# Substitutions at the interface between a three-helix minibinder and a bacterial cupin

## The target and the starting design

The target was a quercetin dioxygenase-like cupin family protein from Bacteria, possibly one domain of a longer chain. Cupins are named for their small β-barrel, in which clustered histidines commonly hold a metal ion.

Target sequence: MTEKGNVFAFAETTPVEVLDEVVSRQILTFNDEIMLVRVIARAPGQMGVPHSHPHTQITSVESGVFELTIGGRTERLKAGDSFYVPSGVHHGAVCIEPGVLVDVFTPMREDFVKPA

The binder was a 76-residue minibinder built from three helices and a short C-terminal tail.

Starting design: HRLSDEERRARLRREFLREFRALKDEAIEVFRRQGLGNVAVFDRYEERFDEFEERAARELPGDPEVWRALQSQAIL

Computed backbone of the complex, before any changes:
Amino acid sequence: MTEKGNVFAFAETTPVEVLDEVVSRQILTFNDEIMLVRVIARAPGQMGVPHSHPHTQITSVESGVFELTIGGRTERLKAGDSFYVPSGVHHGAVCIEPGVLVDVFTPMREDFVKPA
Amino acid sequence: HRLSDEERRARLRREFLREFRALKDEAIEVFRRQGLGNVAVFDRYEERFDEFEERAARELPGDPEVWRALQSQAIL
């Protein structure tokens, strides 16, 4: 992948992809090595399907309340809290109160970028 | 015949989306009941989702509805 994001990314002008009834996504900025994404939960509910990926992930809760299950452990997180997903670890999230997760992936999630 | 090609693609898309939705709903319910700790079950679902991704690339490349569906599975 040779695509990369802009040096500055502004939430107000970054496109919002509606993914399903609960979740929208903004890919803020990235290069091959690292990607920053805002995941917007517009309603309470399941956020996709629990899964794993080779990417290492760190996520901060910008707002809302979320229930995270990571490697078989479940915790409730709110604004200011964070979590870490090691490479290959099974994880999933449920939105309890609408809000925003800010994800960092290394390397970038190439699967989030539409093929040209 | 161009209309036939569009009809075939539309049928493939409907079948894909119906089957994908069913798998997504099934996986979510299984994981809700038993958690994420059964590696064999988890891996089996990941293989099934990978097969949908491969099928999309083969049969419906560039289809925006299929793209959205695939993106809604692996959100985090």

Every structure and every effect on binding described here was computed, not measured.

In the starting model, helix 1 lay along the target's 46–50 loop. Lys24 formed a salt bridge with the target's Asp20, while Ile28 and Phe31 packed around Val49. Leu36, in the loop after helix 1, and Phe42, in helix 2, met the target's Pro50 and His90, and Glu46 hydrogen-bonded to Ser52. On helix 3, Trp67 covered the target's Phe112 to Pro115, Arg68 and Ser72 lay on Leu19, and Gln71 bonded to Arg25 and to the backbone of Asp111. In the tail, Leu76 packed on the target's Val39 and Leu101, and its backbone bonded to His51, His53, His91 and Arg109.

Each mutant was compared with the running best and replaced it only if predicted to be better; otherwise its substitutions were dropped.

## Methionine in place of Arg68

The first mutant carried methionine in place of Arg68, on helix 3. The substitution was predicted to be neutral, and the starting design remained the running best. Arg68 had packed on the target's Leu19 without pairing its charge, and Met68 packed on the same residue. A nonpolar side chain probably served equally well against leucine.

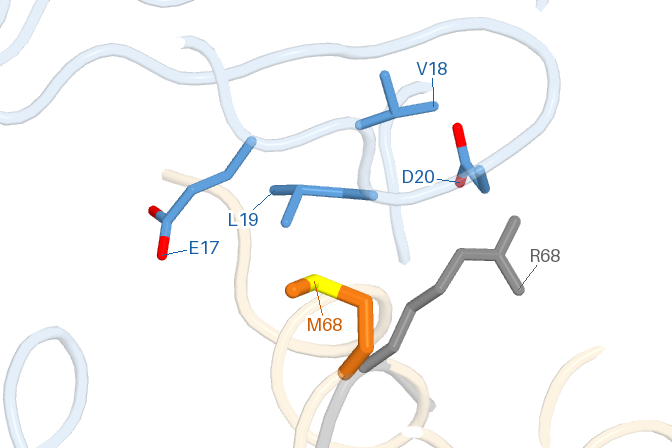
Methionine in place of Arg68, with the target's Glu17, Val18, Leu19 and Asp20 drawn; the old side chain is gray, the new one orange and the target's residues blue. These views use one predicted model apiece and draw its polar contacts as dashes; the description keeps to bonds found in a majority of the models.

## Glutamate in place of Ser72

Next came glutamate in place of Ser72, one helical turn further along helix 3. This mutant was a far poorer predicted binder and was not kept. Ser72 had packed on the target's Leu19 and Asp20; Glu72 made only marginal contact with Leu19 and Gly48. The likely reason is charge, since the substitution brought an acid close to the acidic Asp20.

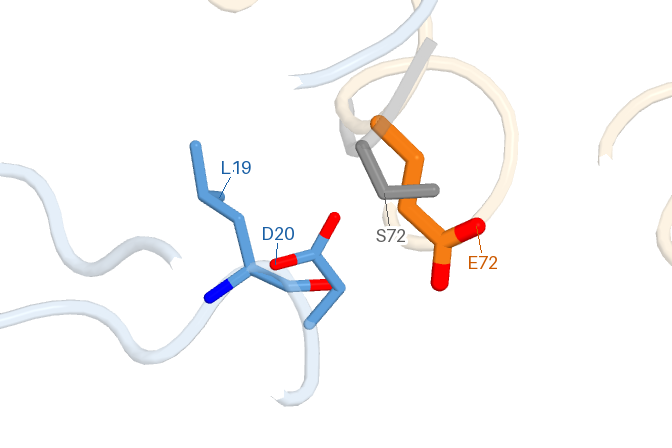
Glutamate in place of Ser72, with the target's Leu19 and Asp20 drawn.

## Methionine in place of Lys24, isoleucine in place of Ala27, leucine in place of Ile28

Three neighbors on helix 1 changed together: methionine in place of Lys24, isoleucine in place of Ala27 and leucine in place of Ile28. The combination was disfavored by the calculation, and the running best stood. Leu28 kept the contacts of Ile28 with the target's Gln46 and Val49, and Ile27 added packing on Val49. Met24 also packed there, but the salt bridge to Asp20 was gone, as expected for an uncharged side chain. Glu46 lost its hydrogen bonds to Ser52 as well. The three substitutions were not separated, so none can be blamed alone.

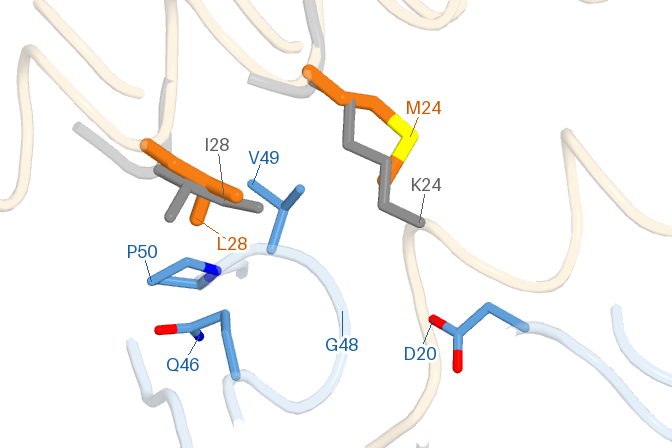
Leucine in place of Ile28 and methionine in place of Lys24, with the target's Asp20, Gln46, Gly48, Val49 and Pro50 drawn.

## Arginine in place of Asp25, leucine in place of Phe42, proline in place of Ala74

This mutant combined arginine in place of Asp25 on helix 1, leucine in place of Phe42 on helix 2 and proline in place of Ala74 in the tail. Its predicted effect was neutral, and nothing was carried forward. Neither Asp25 nor Arg25 held a steady contact with the target. Phe42 had packed on the target's Pro50, His51 and His90, whereas Leu42 reached only His90, in keeping with its smaller size. Pro74 lost the backbone hydrogen bond to the target's Arg109. New packing by Glu46 on His51 and by Ile75 on Met47 may have compensated.

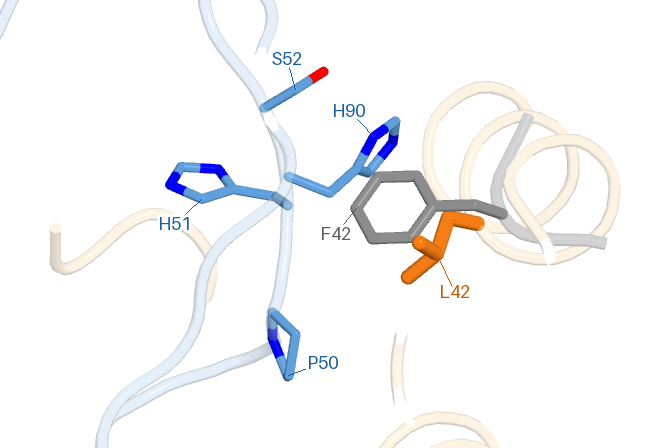
Leucine in place of Phe42, with the target's Pro50, His51, Ser52 and His90 drawn.

## Proline in place of Lys24, histidine in place of Phe31, tryptophan in place of Phe42

Here proline in place of Lys24 and histidine in place of Phe31, both on helix 1, were joined by tryptophan in place of Phe42 on helix 2. The mutant was predicted to diminish binding severely, and the running best was retained. The model placed none of the new side chains reliably, so their contacts cannot be read. What was given up is clearer: the Lys24 salt bridge to the target's Asp20, which proline cannot form, and the packing of Phe31 and Phe42 around Pro50. The share of each substitution is unknown.

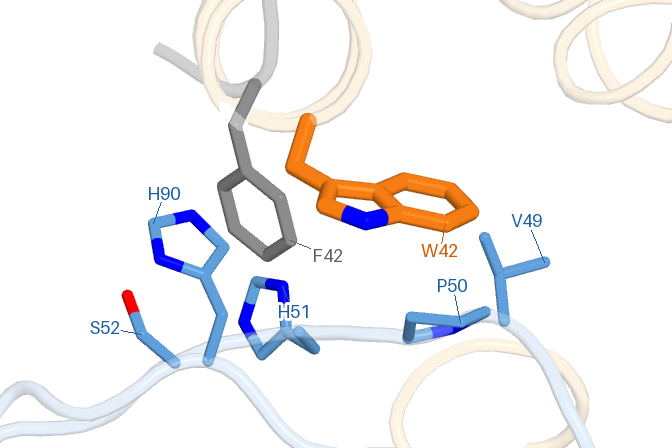
Tryptophan in place of Phe42, with the target's Val49, Pro50, His51, Ser52 and His90 drawn.

## Tyrosine in place of Phe31, proline in place of Glu46, tyrosine in place of Arg68

The next mutant had tyrosine in place of Phe31 on helix 1, proline in place of Glu46 on helix 2 and tyrosine in place of Arg68 on helix 3. Overall it was predicted to be neutral, so it was set aside. Tyr31 kept the packing of Phe31 on the target's Val49 and Pro50, as a similar aromatic ring might. Pro46 lost both hydrogen bonds to Ser52 and touched nothing steadily. Tyr68, by contrast, hydrogen-bonded to the target's Glu17 and packed on Lys114. These gains may have offset the loss at position 46.

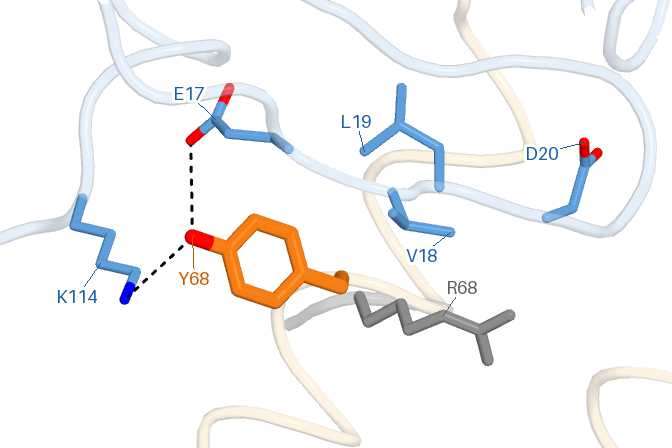
Tyrosine in place of Arg68, with the target's Glu17, Val18, Leu19, Asp20 and Lys114 drawn.

## Isoleucine in place of Leu76

Isoleucine in place of Leu76, the last residue of the tail, was tested alone. The calculation found no real difference, and leucine stayed. Ile76 still packed on the target's Val39, exchanged Leu101 for His91 and Ala93, and kept backbone hydrogen bonds to His51 and His91 while losing those to His53 and Arg109. The two side chains are equally large and equally nonpolar, which probably explains the tolerance.

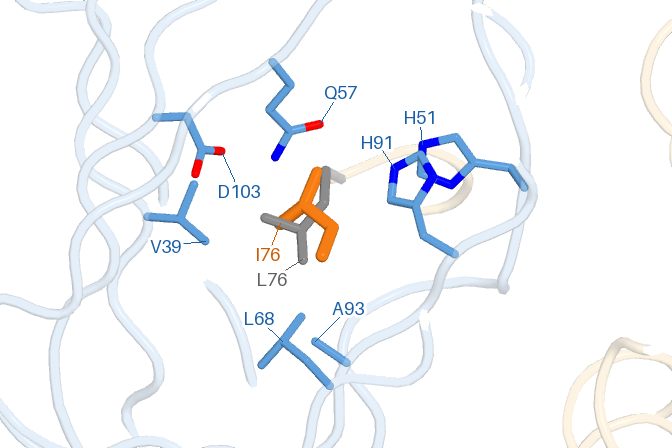
Isoleucine in place of Leu76, with the target's Val39, His51, Gln57, Leu68, His91, Ala93 and Asp103 drawn.

## Asparagine in place of Glu46, methionine in place of Ser72, lysine in place of Ile75

This mutant brought together asparagine in place of Glu46 on helix 2, methionine in place of Ser72 on helix 3 and lysine in place of Ile75 in the tail. It was predicted to be strongly deleterious and was rejected. No trustworthy placement emerged for any of the three. Ile75 had packed on the target's Val23 and Gly48, and a charged lysine would suit that nonpolar contact poorly. That is only one candidate cause among three.

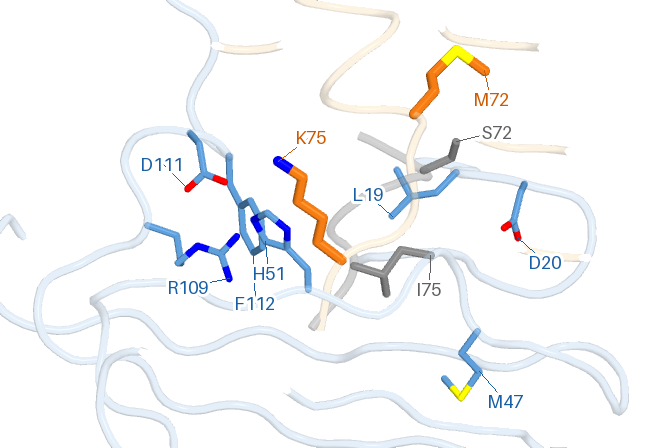
Lysine in place of Ile75 and methionine in place of Ser72, with the target's Leu19, Asp20, Met47, His51, Arg109, Asp111 and Phe112 drawn.

## Glutamate in place of Ala74

Glutamate in place of Ala74, at the start of the tail, was a single substitution. Its predicted effect was neutral, and alanine was kept. Ala74 had offered a backbone hydrogen bond to the target's Arg109; Glu74 made a salt bridge to that arginine and packed on His51. It also lay near Asp111, another acid. Attraction to one neighbor and repulsion from the other plausibly cancelled.

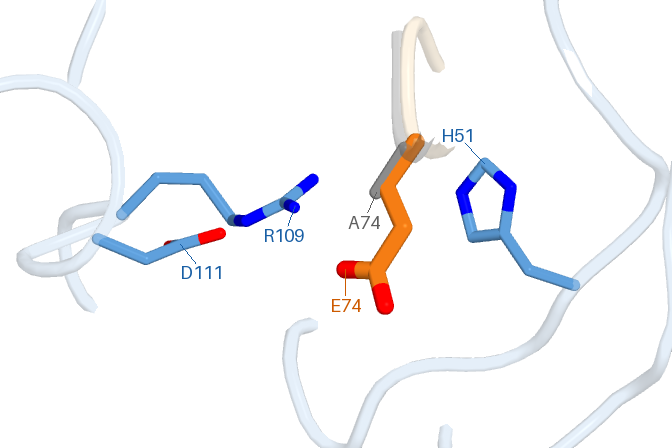
Glutamate in place of Ala74, with the target's His51, Arg109 and Asp111 drawn.

## Isoleucine in place of Phe42, arginine in place of Gln71, threonine in place of Ile75

Isoleucine in place of Phe42 on helix 2, arginine in place of Gln71 on helix 3 and threonine in place of Ile75 in the tail were made together. The mutant ranked level with the running best and did not displace it. Ile42 kept the target's Pro50 and His90 but not His51. Arg71 exchanged the hydrogen bonds of Gln71 for a salt bridge with Glu17, at the price of sitting near the like-charged Arg25. Thr75 still packed on Val23 and bonded to the backbone of Met47. Gains and losses appeared balanced.

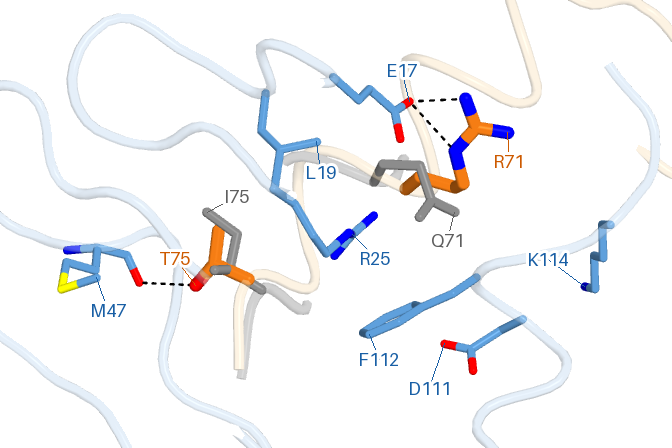
Threonine in place of Ile75 and arginine in place of Gln71, with the target's Glu17, Leu19, Arg25, Met47, Asp111, Phe112 and Lys114 drawn.

## Tyrosine in place of Glu46, arginine in place of Gln71, isoleucine in place of Leu76

The next combination placed tyrosine in place of Glu46 on helix 2, arginine in place of Gln71 on helix 3 and isoleucine in place of Leu76 in the tail. It was a far poorer predicted binder, and none of it was retained. Tyr46 bonded to the backbone of the target's Pro50 instead of to Ser52. Arg71 again paired with Glu17 near Arg25, and the Lys24 salt bridge to Asp20 disappeared. Ile76 had been neutral alone, so suspicion falls on the other two or on the combination; the contacts do not decide.

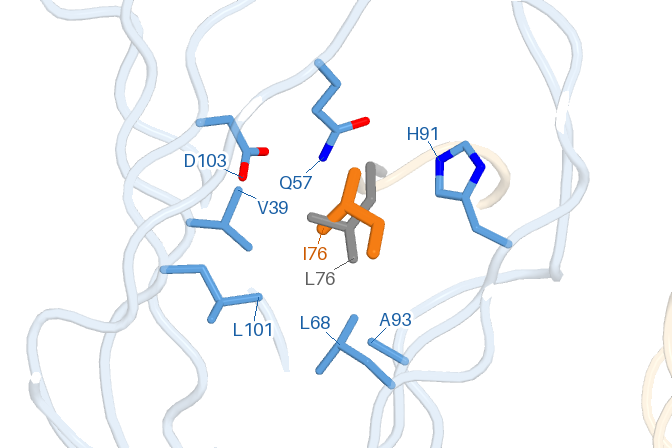
Isoleucine in place of Leu76, with the target's Val39, Gln57, Leu68, His91, Ala93, Leu101 and Asp103 drawn.

## Tryptophan in place of Leu76

Tryptophan in place of Leu76 then tested a much larger side chain at the end of the tail. Alone, it was predicted to be deleterious, and leucine was kept. Trp76 still packed on the target's Leu101 and gained His51, Ala93 and a hydrogen bond to the backbone of Met47. It lost Val39 and the backbone hydrogen bonds to His53 and His91. Its bulk probably disturbed the fit that leucine and isoleucine shared.

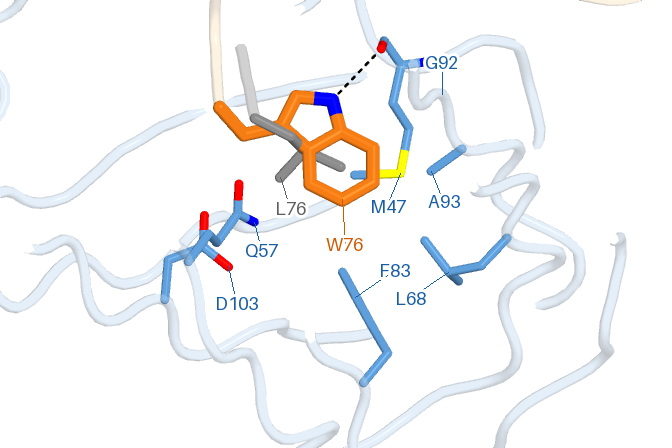
Tryptophan in place of Leu76, with the target's Met47, Gln57, Leu68, Phe83, Gly92, Ala93 and Asp103 drawn.

## Arginine in place of Trp67

Arginine in place of Trp67, on helix 3, was also made alone. It was a better predicted binder and became the new running best. Trp67 had packed on the target's Phe112, Val113, Lys114 and Pro115. Arg67 gave up much of that surface but formed a salt bridge with Glu17, hydrogen-bonded to the backbones of Phe112 and Lys114, and packed on Pro115 and Ala116. The pairing of opposite charges probably outweighed the nearness of the target's Arg25.

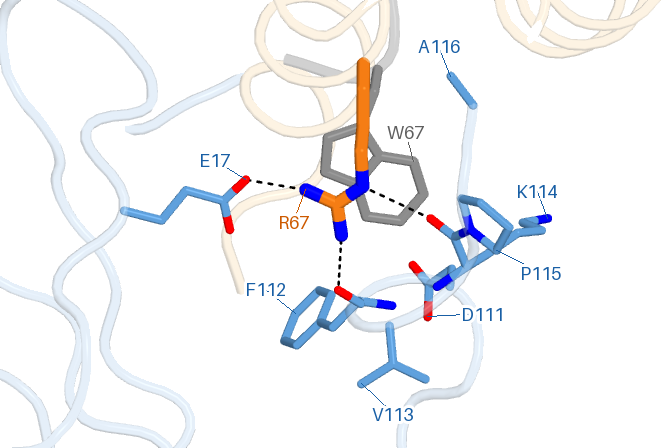
Arginine in place of Trp67, with the target's Glu17, Asp111, Phe112, Val113, Lys114, Pro115 and Ala116 drawn.

## Glutamate in place of Arg67, glutamate in place of Arg68, threonine in place of Leu76

Working from the Arg67 design, this mutant had glutamate in place of both Arg67 and Arg68 on helix 3, and threonine in place of Leu76 in the tail. It was predicted to be highly deleterious, and Arg67 stayed. The calculation gave no dependable position for the new residues. Glutamate at position 67 would replace attraction to the target's Glu17 with repulsion, a plausible contribution, though the three effects cannot be told apart.

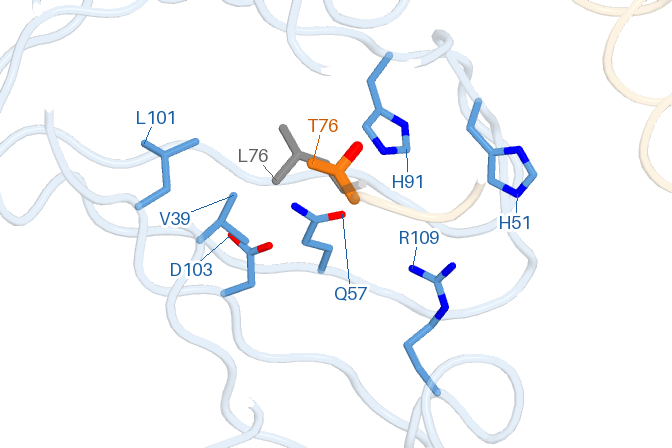
Threonine in place of Leu76, with the target's Val39, His51, Gln57, His91, Leu101, Asp103 and Arg109 drawn.

## Glutamate in place of Phe49, tryptophan in place of Ala57, methionine in place of Ser72

Glutamate in place of Phe49 and tryptophan in place of Ala57, both on helix 2, were combined with methionine in place of Ser72 on helix 3. The calculation strongly disfavored the mutant, which was discarded. Again the new side chains could not be placed with confidence. Phe49 had packed on the target's Val49, a nonpolar contact poorly suited to a charged glutamate, while Ala57 had made no steady contact. The loss cannot be assigned to one substitution.

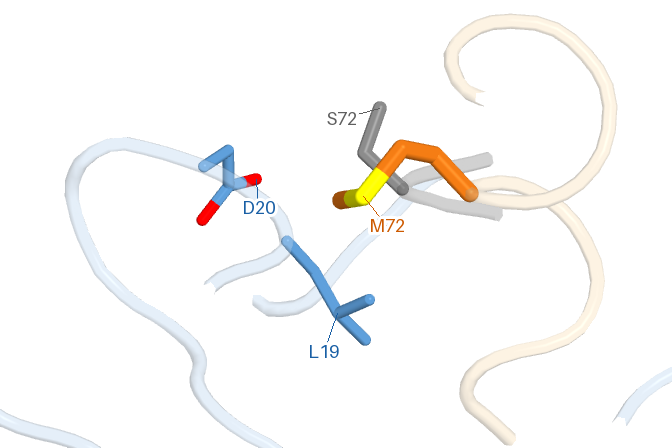
Methionine in place of Ser72, with the target's Leu19 and Asp20 drawn.

## Tyrosine in place of Ile28, leucine in place of Glu46, histidine in place of Leu76

This mutant joined tyrosine in place of Ile28 on helix 1, leucine in place of Glu46 on helix 2 and histidine in place of Leu76 in the tail. It was predicted to bind much less well, and the running best was unchanged. The modelled interface was too uncertain to interpret. Leu46 could not have kept the side-chain hydrogen bond of Glu46 to the backbone of the target's Ser52, but whether that mattered most is unknown.

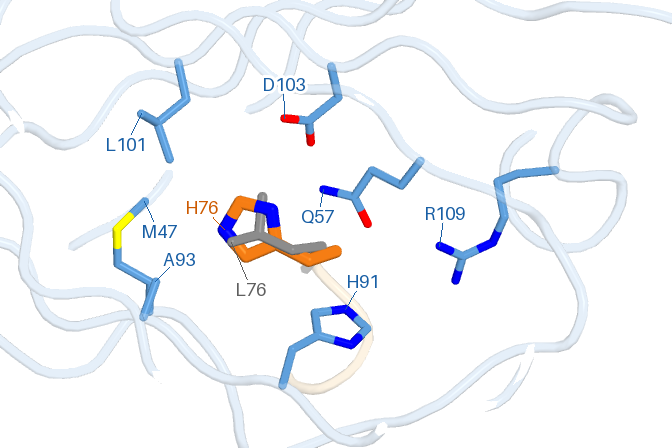
Histidine in place of Leu76, with the target's Met47, Gln57, His91, Ala93, Leu101, Asp103 and Arg109 drawn.

## Isoleucine in place of Val39, tyrosine in place of Glu53, arginine in place of Gln71

Isoleucine in place of Val39 and tyrosine in place of Glu53, on helix 2, accompanied arginine in place of Gln71 on helix 3. Together they were predicted to diminish binding greatly, and were not adopted. Ile39 packed on the target's His90 just as Val39 had. Tyr53 lost the salt bridge of Glu53 to Lys114. Arg71 paired with Glu17, which Arg67 already engaged, and lay near Arg25. Redundant positive charge may have contributed, but the effects were not isolated.

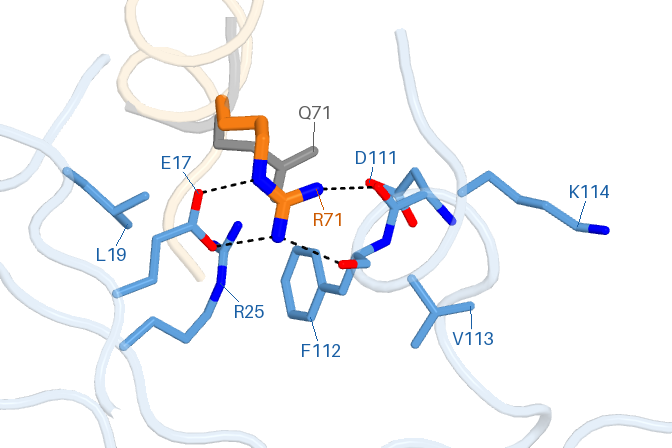
Arginine in place of Gln71, with the target's Glu17, Leu19, Arg25, Asp111, Phe112, Val113 and Lys114 drawn.

## Threonine in place of Val39, glutamine in place of Glu46, tryptophan in place of Gln73

The last mutant carried threonine in place of Val39 and glutamine in place of Glu46, on helix 2, with tryptophan in place of Gln73 on helix 3. The combination was predicted to be beneficial and became the running best. Thr39 still packed on the target's His90. Gln46 kept the packing on His51 and the hydrogen bond to the backbone of Ser52, and Trp73 kept its backbone pairing with Val49 and its packing there. Ala74 gained contact with His51 and a backbone hydrogen bond to Arg109. These small changes do not explain the improvement, and no single substitution can claim it.

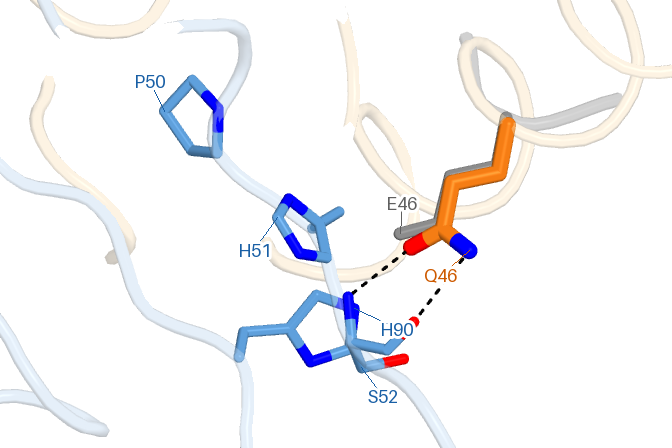
Glutamine in place of Glu46, with the target's Pro50, His51, Ser52 and His90 drawn.

## The final design

This last mutant was the best overall, carrying Arg67, Thr39, Gln46 and Trp73. It was a far better predicted binder than the starting design, with a confidently modelled interface.

Final design: HRLSDEERRARLRREFLREFRALKDEAIEVFRRQGLGNTAVFDRYQERFDEFEERAARELPGDPEVRRALQSWAIL

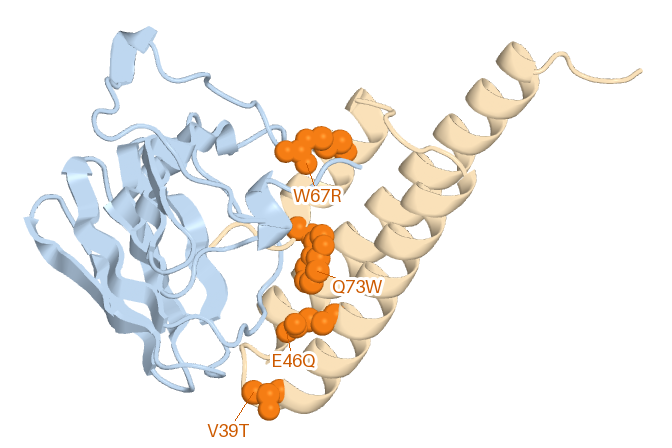
The whole final complex, with the target pale blue, the binder pale orange and the side chains that differ from the start shown as orange spheres.

## What this target wants from a binder

The clearest lesson concerned binder position 67. Facing the target's Glu17, the predictions favored a positively charged arginine over tryptophan; glutamate there appeared only in a failed combination, consistent with a need to avoid negative charge. At position 72, beside the target's Asp20, they favored a small, uncharged serine and strongly disfavored glutamate. Methionine there failed only in company, so its own effect remains open.

At position 76, the predictions favored a medium-sized aliphatic side chain among the target's Val39, His91 and Leu101. Leucine and isoleucine were equivalent and tryptophan was too much, while threonine and histidine were never tested alone. Position 68, over Leu19, was more forgiving: methionine matched arginine.

Other preferences are less certain. Lysine at position 24 is worth keeping for its salt bridge to Asp20, since both mutants that replaced it fared worse, though always alongside other changes. Nonpolar residues at positions 28, 31 and 49 suit the surface around the target's Gln46, Val49 and Pro50. Position 42 accepted leucine or isoleucine within neutral combinations. At position 46, glutamine preserved the bond to Ser52 in the best design, yet proline was tolerated in a neutral one, so that bond may not be essential. Arginine at position 71, near the target's Arg25, never brought a predicted gain, and glutamine is the safer choice.

Overall, the predictions favor positive charge toward Glu17 and Asp20, compact nonpolar side chains along the 46–50 loop and at the tail, and no added acid beside Asp20.